# Antibody substitutions at the surface of a PadR family regulator

The target was a PadR family transcriptional regulator from Micrococcales, with this sequence: MTIDWVSELTRAALPRAILTVLSTQQQHGYAMLELLKRHGFERIKGGTLYPLLRRLEEQGLVGHSWEHDASGPGRKVFSLTLLGHEELERSTLAWNHMTDTLASLRTGHQDIS

The starting antibody Fv, with its heavy (HC) and light (LC) chains each numbered sequentially, was: VH: QVQLVQSGAEVKKPGSSVKVSCKASGGSLSSNTLSWVRQAPGQGLEWMGWIYTTTGTTNYAQKFQGRVIITADESSNTAYMELNSLKSEDTAVYYCAKKIYELKISGGGFEYTYSEIWGQGTMVTVSS VL: DIVLTQTPLSLPVSLGDQASISCRSSQSSPNEYGYNTLHWYLQKPGQSPKLLIYKYSNRASGVPDRFSGSGSGTDFTLKISRVEAEDLGVYFCSQPNRDGWYTFGAGTKLELK

The predicted pose of the binder on its target:
Amino acid sequence: MTIDWVSELTRAALPRAILTVLSTQQQHGYAMLELLKRHGFERIKGGTLYPLLRRLEEQGLVGHSWEHDASGPGRKVFSLTLLGHEELERSTLAWNHMTDTLASLRTGHQDIS
Amino acid sequence: QVQLVQSGAEVKKPGSSVKVSCKASGGSLSSNTLSWVRQAPGQGLEWMGWIYTTTGTTNYAQKFQGRVIITADESSNTAYMELNSLKSEDTAVYYCAKKIYELKISGGGFEYTYSEIWGQGTMVTVSS
Amino acid sequence: DIVLTQTPLSLPVSLGDQASISCRSSQSSPNEYGYNTLHWYLQKPGQSPKLLIYKYSNRASGVPDRFSGSGSGTDFTLKISRVEAEDLGVYFCSQPNRDGWYTFGAGTKLELK
């Protein structure tokens, strides 16, 4: 059985990636999807992104507003809340710790502290 | 350990502006929010706004919309709060404050700790 | 907008007394990730505020265990099991909203009888 590391790593990283994108600028969902694809989340689809955005909204980490044009229904514009900024900081600490732990297991059998 | 050191006291005339600085030492200003809070003599605390220092994204309390500008300069590790069109009611001590999250390892896992670092305060007096 | 109501505004005590300070929020604080969470601060004369309790019940680093916080929904309490001289000052509750707008209570002055 072969591990699909791209899928597993995408699943683990995607919430933090969303918070990171929104920390820079508010975004429509489709723009966020395209941005994530360009930065290495090549297999991401709307069926994955939008349910996660809804969950992040329910947790209060992401907010939205409505942008209307003259000819169509409004579209959600997602933004990062204060709690979302704080969660991004915490996720960064956790991600860096895991990276360091994995590196330490390779070399740190000689230097465990 | 991070410390926030603010610029010195200022005396200003009504209608002028003040720009208070907040310099981080012993750590980086980056990657989190920094808030400005003021306290008039004998009064409680009043939040003015925050900045996410990496991107410059700001959020201001409605009372200060249009009068306050909060900025950060990562190269100098310093944040600034500028308050325009000063009135005597703006006489206060102005504080910057930063949230600190740390990851600690205990037992078979890790947990977050939370603390805050506040600057020493900057007295701004607005009088004729 | 959140409104925080602290009671009492002044609390005279003798050293060694138990002290209890209440904060009522106009908005519920429904989750542990905790937008609309409640914090407690102590400000001693001539000093900047110091965080005592975050997320209504967690002691900040270095805060003695005689301080405890509790509460749910809209009602929160800070207790000091045995007041010491270093505990005198003004106690503020504070609640950030999702968008980072902080509200502070009016303060409770803990002072000697």

Every structure and binding outcome described here came from computation, and none from experiment.

## The edges of the site

The first design combined HC T55N and HC Y112R. In the starting template, HC Thr55 hydrogen-bonded to the backbone of target Ser23 and touched Thr24, while HC Tyr112 lay against target Arg90 and bonded to its backbone. Computed binding went down, and the template was kept. No reliable complex was predicted. An arginine beside Arg90 may have been repelled, but the two substitutions could not be judged separately.

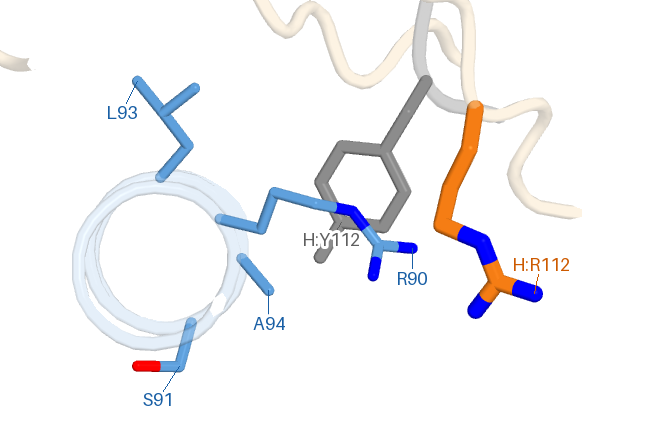
HC Y112R is shown near target Arg90, Leu93 and Ala94, with the old side chain gray, the new one orange and the target's residues blue. These views use one predicted model apiece and draw its polar contacts as dashes; the discussion ignores those that don't recur across predictions.

The next design carried only HC N32T, in CDR-H1, where the asparagine had hydrogen-bonded to target Glu89. The substitution was expected to help, and this design became the template. Threonine kept the bond, and HC Lys98 formed a salt bridge with the same glutamate, although HC Thr55 lost its bond to Ser23. The more compact side chain may have let the lysine approach.

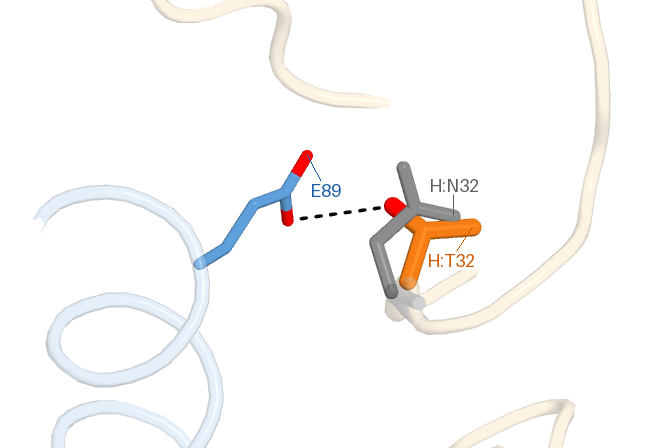
HC N32T is shown with target Glu89.

## Aromatic residues across the interface

HC Y52R, HC Y112F and LC Y33G were then made together. HC Tyr52 had rested on target Ser23 and His85, HC Tyr112 on Arg90 and its backbone, and LC Tyr33 on Gln59. Computed binding fell steeply, and the design was dropped. The prediction gave no dependable arrangement to inspect, though removing the rings at HC 52 and LC 33 plausibly cost support on both sides of the site.

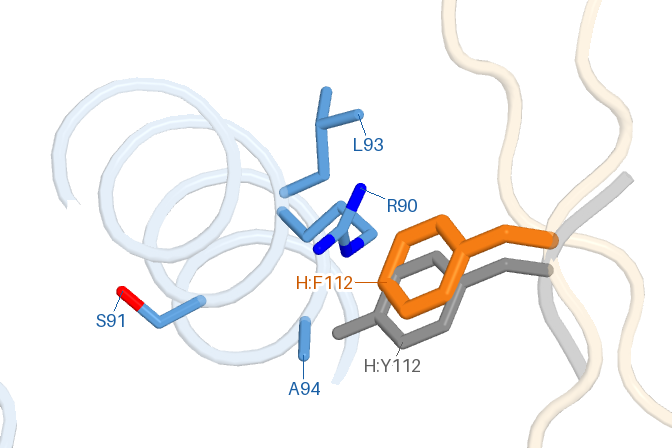
HC Y112F is shown beside target Arg90, Ser91, Leu93 and Ala94.

Another design paired HC Y52V, at the contact with target Ser23 and His85, with LC Y35N, whose tyrosine had covered target Gln59, Gly60 and Leu83. The pair was expected to hurt and was not retained. Valine reached only His85, and asparagine made no lasting contact. Target Glu89 also lost its hydrogen bond to HC Thr32, which now merely touched it, and its salt bridge to HC Lys98. The smaller side chains probably covered too little surface.

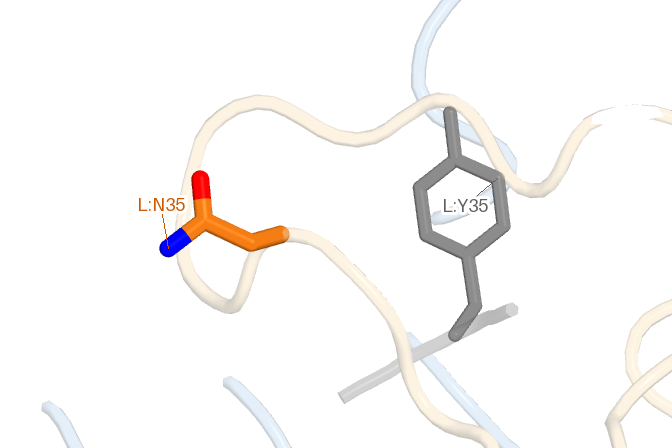
LC Y35N is shown with the old binder superimposed on the new pose and no target residue near enough to draw.

HC Y112F was next tested alone, removing the hydroxyl from the tyrosine that lay on target Arg90 and bonded to its backbone. Computed binding stayed about level, so the template stood. Phenylalanine lost the bond but packed against Arg90, Leu93 and Ala94, suggesting that nonpolar contact could compensate. This substitution alone was therefore unlikely to explain the earlier steep fall.

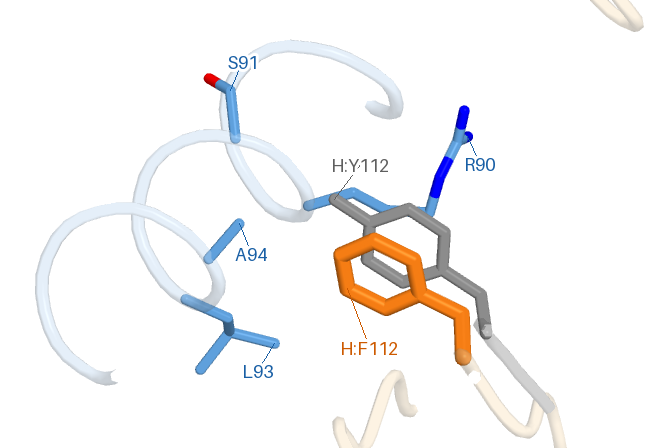
HC Y112F is shown with target Arg90, Ser91, Leu93 and Ala94.

The following design joined HC Y101F to HC Y112I in CDR-H3. HC Tyr101 had both packed against and hydrogen-bonded to target Glu86 and Arg90, and HC Tyr112 still held Arg90. Computed binding went up, and both substitutions entered the template. HC Phe101 lay across Glu86, Glu89 and Arg90, and HC Ile112 across Arg90, Leu93 and Ala94. HC Trp50 gained contact with target Thr81 and LC Tyr33 with Glu58, while the HC Lys98 salt bridge disappeared. Charged side chains have nonpolar stems, and covering these along the helix apparently outweighed the lost polar bonds.

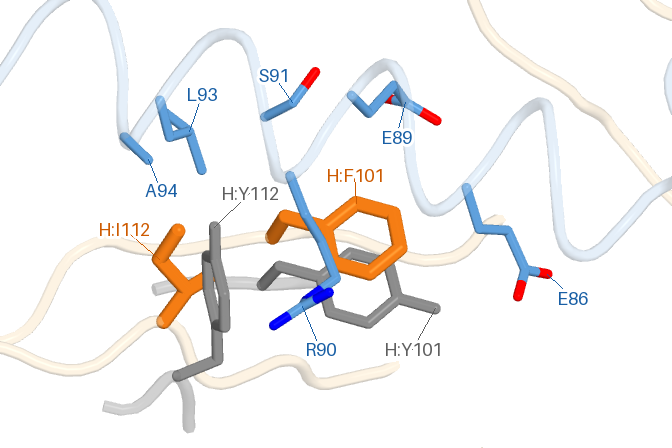
HC Y101F and HC Y112I are shown along target Glu86, Glu89, Arg90, Leu93 and Ala94.

## Around target Leu82 to Glu86

Histidine was introduced twice, as HC Y52H and HC K99H. The tyrosine had touched target Ser23 and His85, and the lysine had lain against Glu86 in a salt bridge. The combination was expected to hurt, leaving the template as it was. HC His52 touched only His85, and HC His99 retained packing on Glu86 but offered a hydrogen bond in place of the salt bridge. Contact with target Ala94 passed from HC Ile112 to HC Phe110. Histidine is shorter than either original residue and mostly uncharged, so reach and charge may both have mattered.

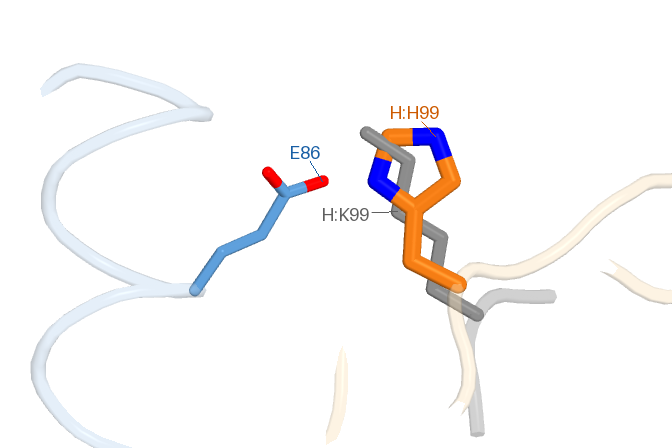
HC K99H is shown with target Glu86.

LC Y35R replaced the CDR-L1 tyrosine that now rested on target Gln59 and Leu83. Computed binding hardly moved, and the substitution was not adopted. Arginine found no stable partner on the target, which implied that the tyrosine's contacts contributed little.

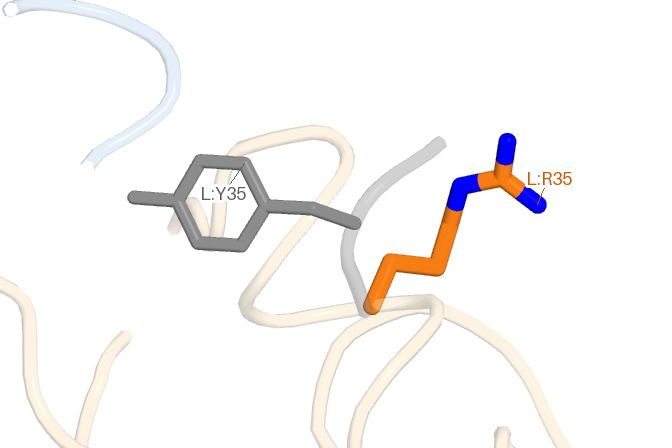
LC Y35R is shown with the old binder superimposed on the new pose and no target residue within drawing range.

HC T33R exchanged a small CDR-H1 residue that sat against target Leu82 and His85. This single substitution was expected to hurt greatly and was discarded. The complex could no longer be modelled with confidence. A long, charged side chain probably could not fit the space that threonine had occupied.

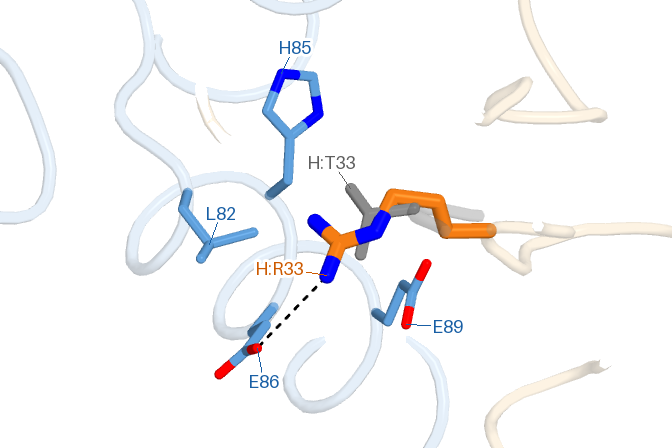
HC T33R is shown among target Leu82, His85, Glu86 and Glu89.

A further design combined HC T33K, HC T55L and LC Y35L. The original residues had touched target Leu82 and His85, Thr24, and Gln59 and Leu83, respectively. Computed binding dropped sharply, and the template remained. No trustworthy pose emerged. Lysine may have met the same difficulty as arginine at HC 33, although the leucines could also have contributed.

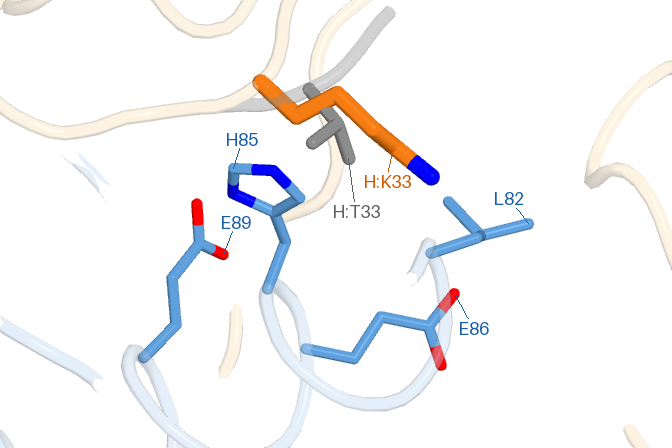
HC T33K is shown among target Leu82, His85, Glu86 and Glu89.

HC Y52Q altered only the CDR-H2 tyrosine spanning target Ser23 and His85. Computed binding went down, so the tyrosine stayed. Like valine and histidine, glutamine kept His85 but lost Ser23. HC Trp50 also left target Thr81, and relief of a like-charge approach between LC Lys55 and target Arg90 did not make up the difference. The long aromatic side chain seemed to be needed to bridge Ser23 and His85.

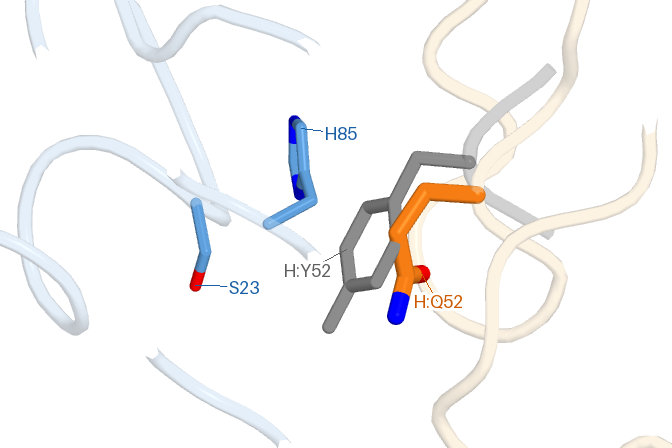
HC Y52Q is shown with target Ser23 and His85.

## The periphery and the helix toward target His97

HC S31K and HC E116T were made together. The serine had only grazed target Glu89, and the glutamate had no regular target contact. The pair was expected to help and was carried forward. The new residues were no more engaged than the old ones, but HC Leu103 gained contact with target Leu93 and HC Phe110 with Ala94, and LC Tyr102 hydrogen-bonded to Glu86. Local contacts did not explain the gain. Both substitutions made the binder more positive, which might have suited this glutamate-rich helix.

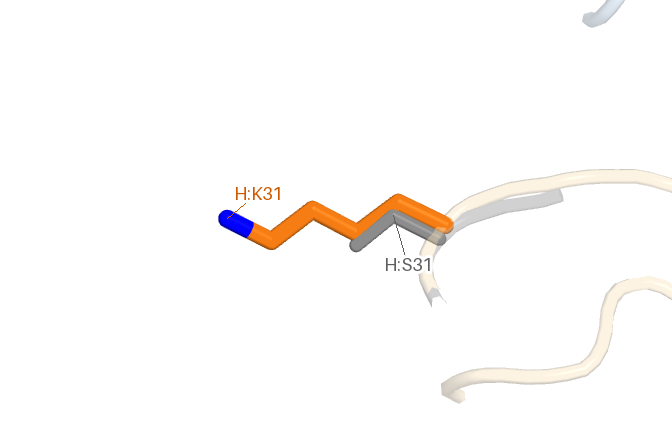
HC S31K is shown with no target residue close enough to draw.

The next design carried HC T33Q, HC W50F and HC F110Q. HC Thr33 and HC Trp50 had shared target Leu82 and His85, the tryptophan also reaching Thr81, while HC Phe110 covered Ala94 and His97. Computed binding went down heavily, and none of the substitutions was kept. The predicted pose was too uncertain to interpret. A longer residue at HC 33 was again suspect, but so were the smaller ring at HC 50 and the lost ring at HC 110.

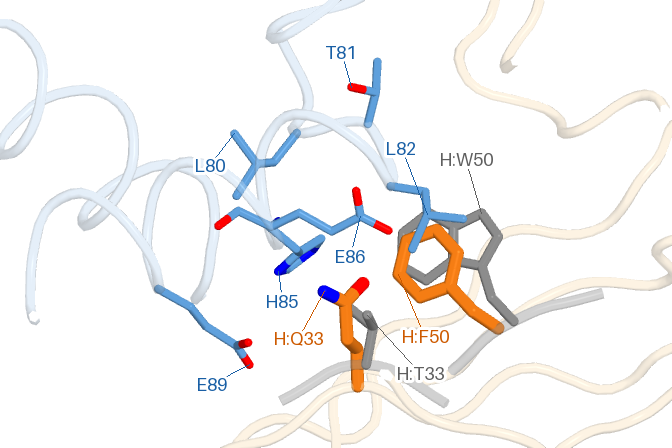
HC W50F and HC T33Q are shown near target Thr81, Leu82, His85 and Glu86.

HC T53A, HC K99R and HC F110W were then combined. The threonine had no sustained target contact, the lysine formed the salt bridge with target Glu86, and the phenylalanine lay on Ala94 and His97. Computed binding rose, making this design the template. Alanine stayed clear of the target, while arginine and tryptophan kept their predecessors' partners. HC Thr32 traded its hydrogen bond to Glu89 for packing, and LC Tyr33 left Glu58. A broader charged group and a larger ring may have served the same contacts better, but no substitution was isolated.

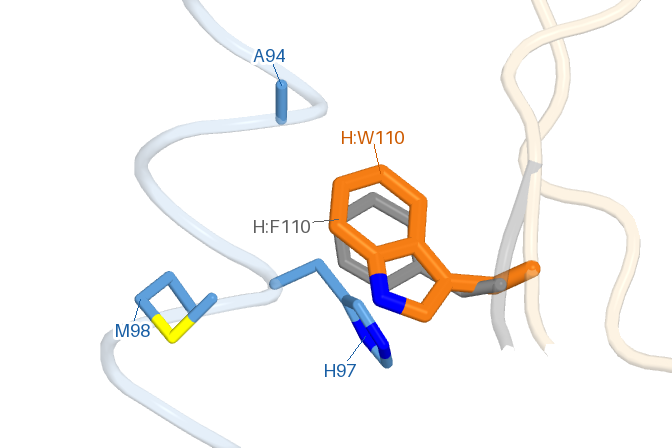
HC F110W is shown with target Ala94, His97 and Met98.

## What the predictions favored

That last design was the best overall, with a confidently modelled interface and computed binding far above the start. It carried HC S31K, N32T, T53A, K99R, Y101F, F110W, Y112I and E116T with an unchanged LC, and its sequence was: VH: QVQLVQSGAEVKKPGSSVKVSCKASGGSLSKTTLSWVRQAPGQGLEWMGWIYATTGTTNYAQKFQGRVIITADESSNTAYMELNSLKSEDTAVYYCAKRIFELKISGGGWEITYSTIWGQGTMVTVSS VL: DIVLTQTPLSLPVSLGDQASISCRSSQSSPNEYGYNTLHWYLQKPGQSPKLLIYKYSNRASGVPDRFSGSGSGTDFTLKISRVEAEDLGVYFCSQPNRDGWYTFGAGTKLELK

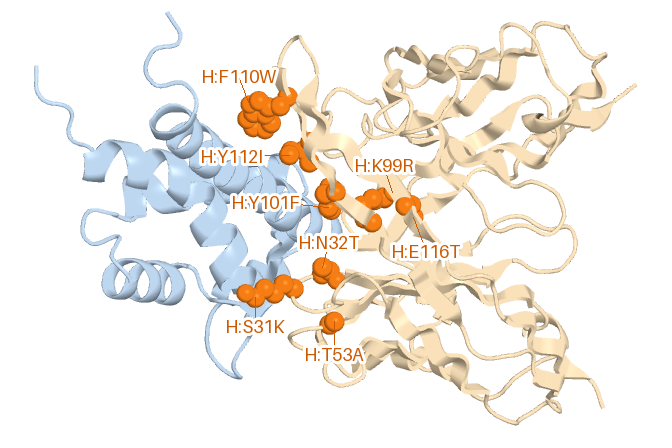
The whole final complex is shown with the target pale blue, the binder pale orange and the side chains that differ from the start as orange spheres.

The modelled interface centered on the target helix from Leu82 to His97. Around Leu82 and His85, the predictions favored a small threonine at HC 33 beside the large rings of HC Trp50, HC Tyr52 and LC Tyr102. Target Glu86 was best served by a long, positive side chain at HC 99, and Glu89 by threonine at HC 32. Farther along, the favored designs covered Arg90, Leu93, Ala94 and His97 with hydrophobic residues: HC Phe101, Leu103, Trp110 and Ile112. The tyrosine hydroxyls at HC 101 and 112 appeared dispensable, as did the contacts of LC Tyr35.

The predictions argued most clearly against long side chains at HC 33 and against replacing the tyrosine that bridged target Ser23 and His85. On weaker evidence from combined substitutions, they also disfavored giving up the salt bridge to Glu86 or placing an arginine at HC 112, beside target Arg90.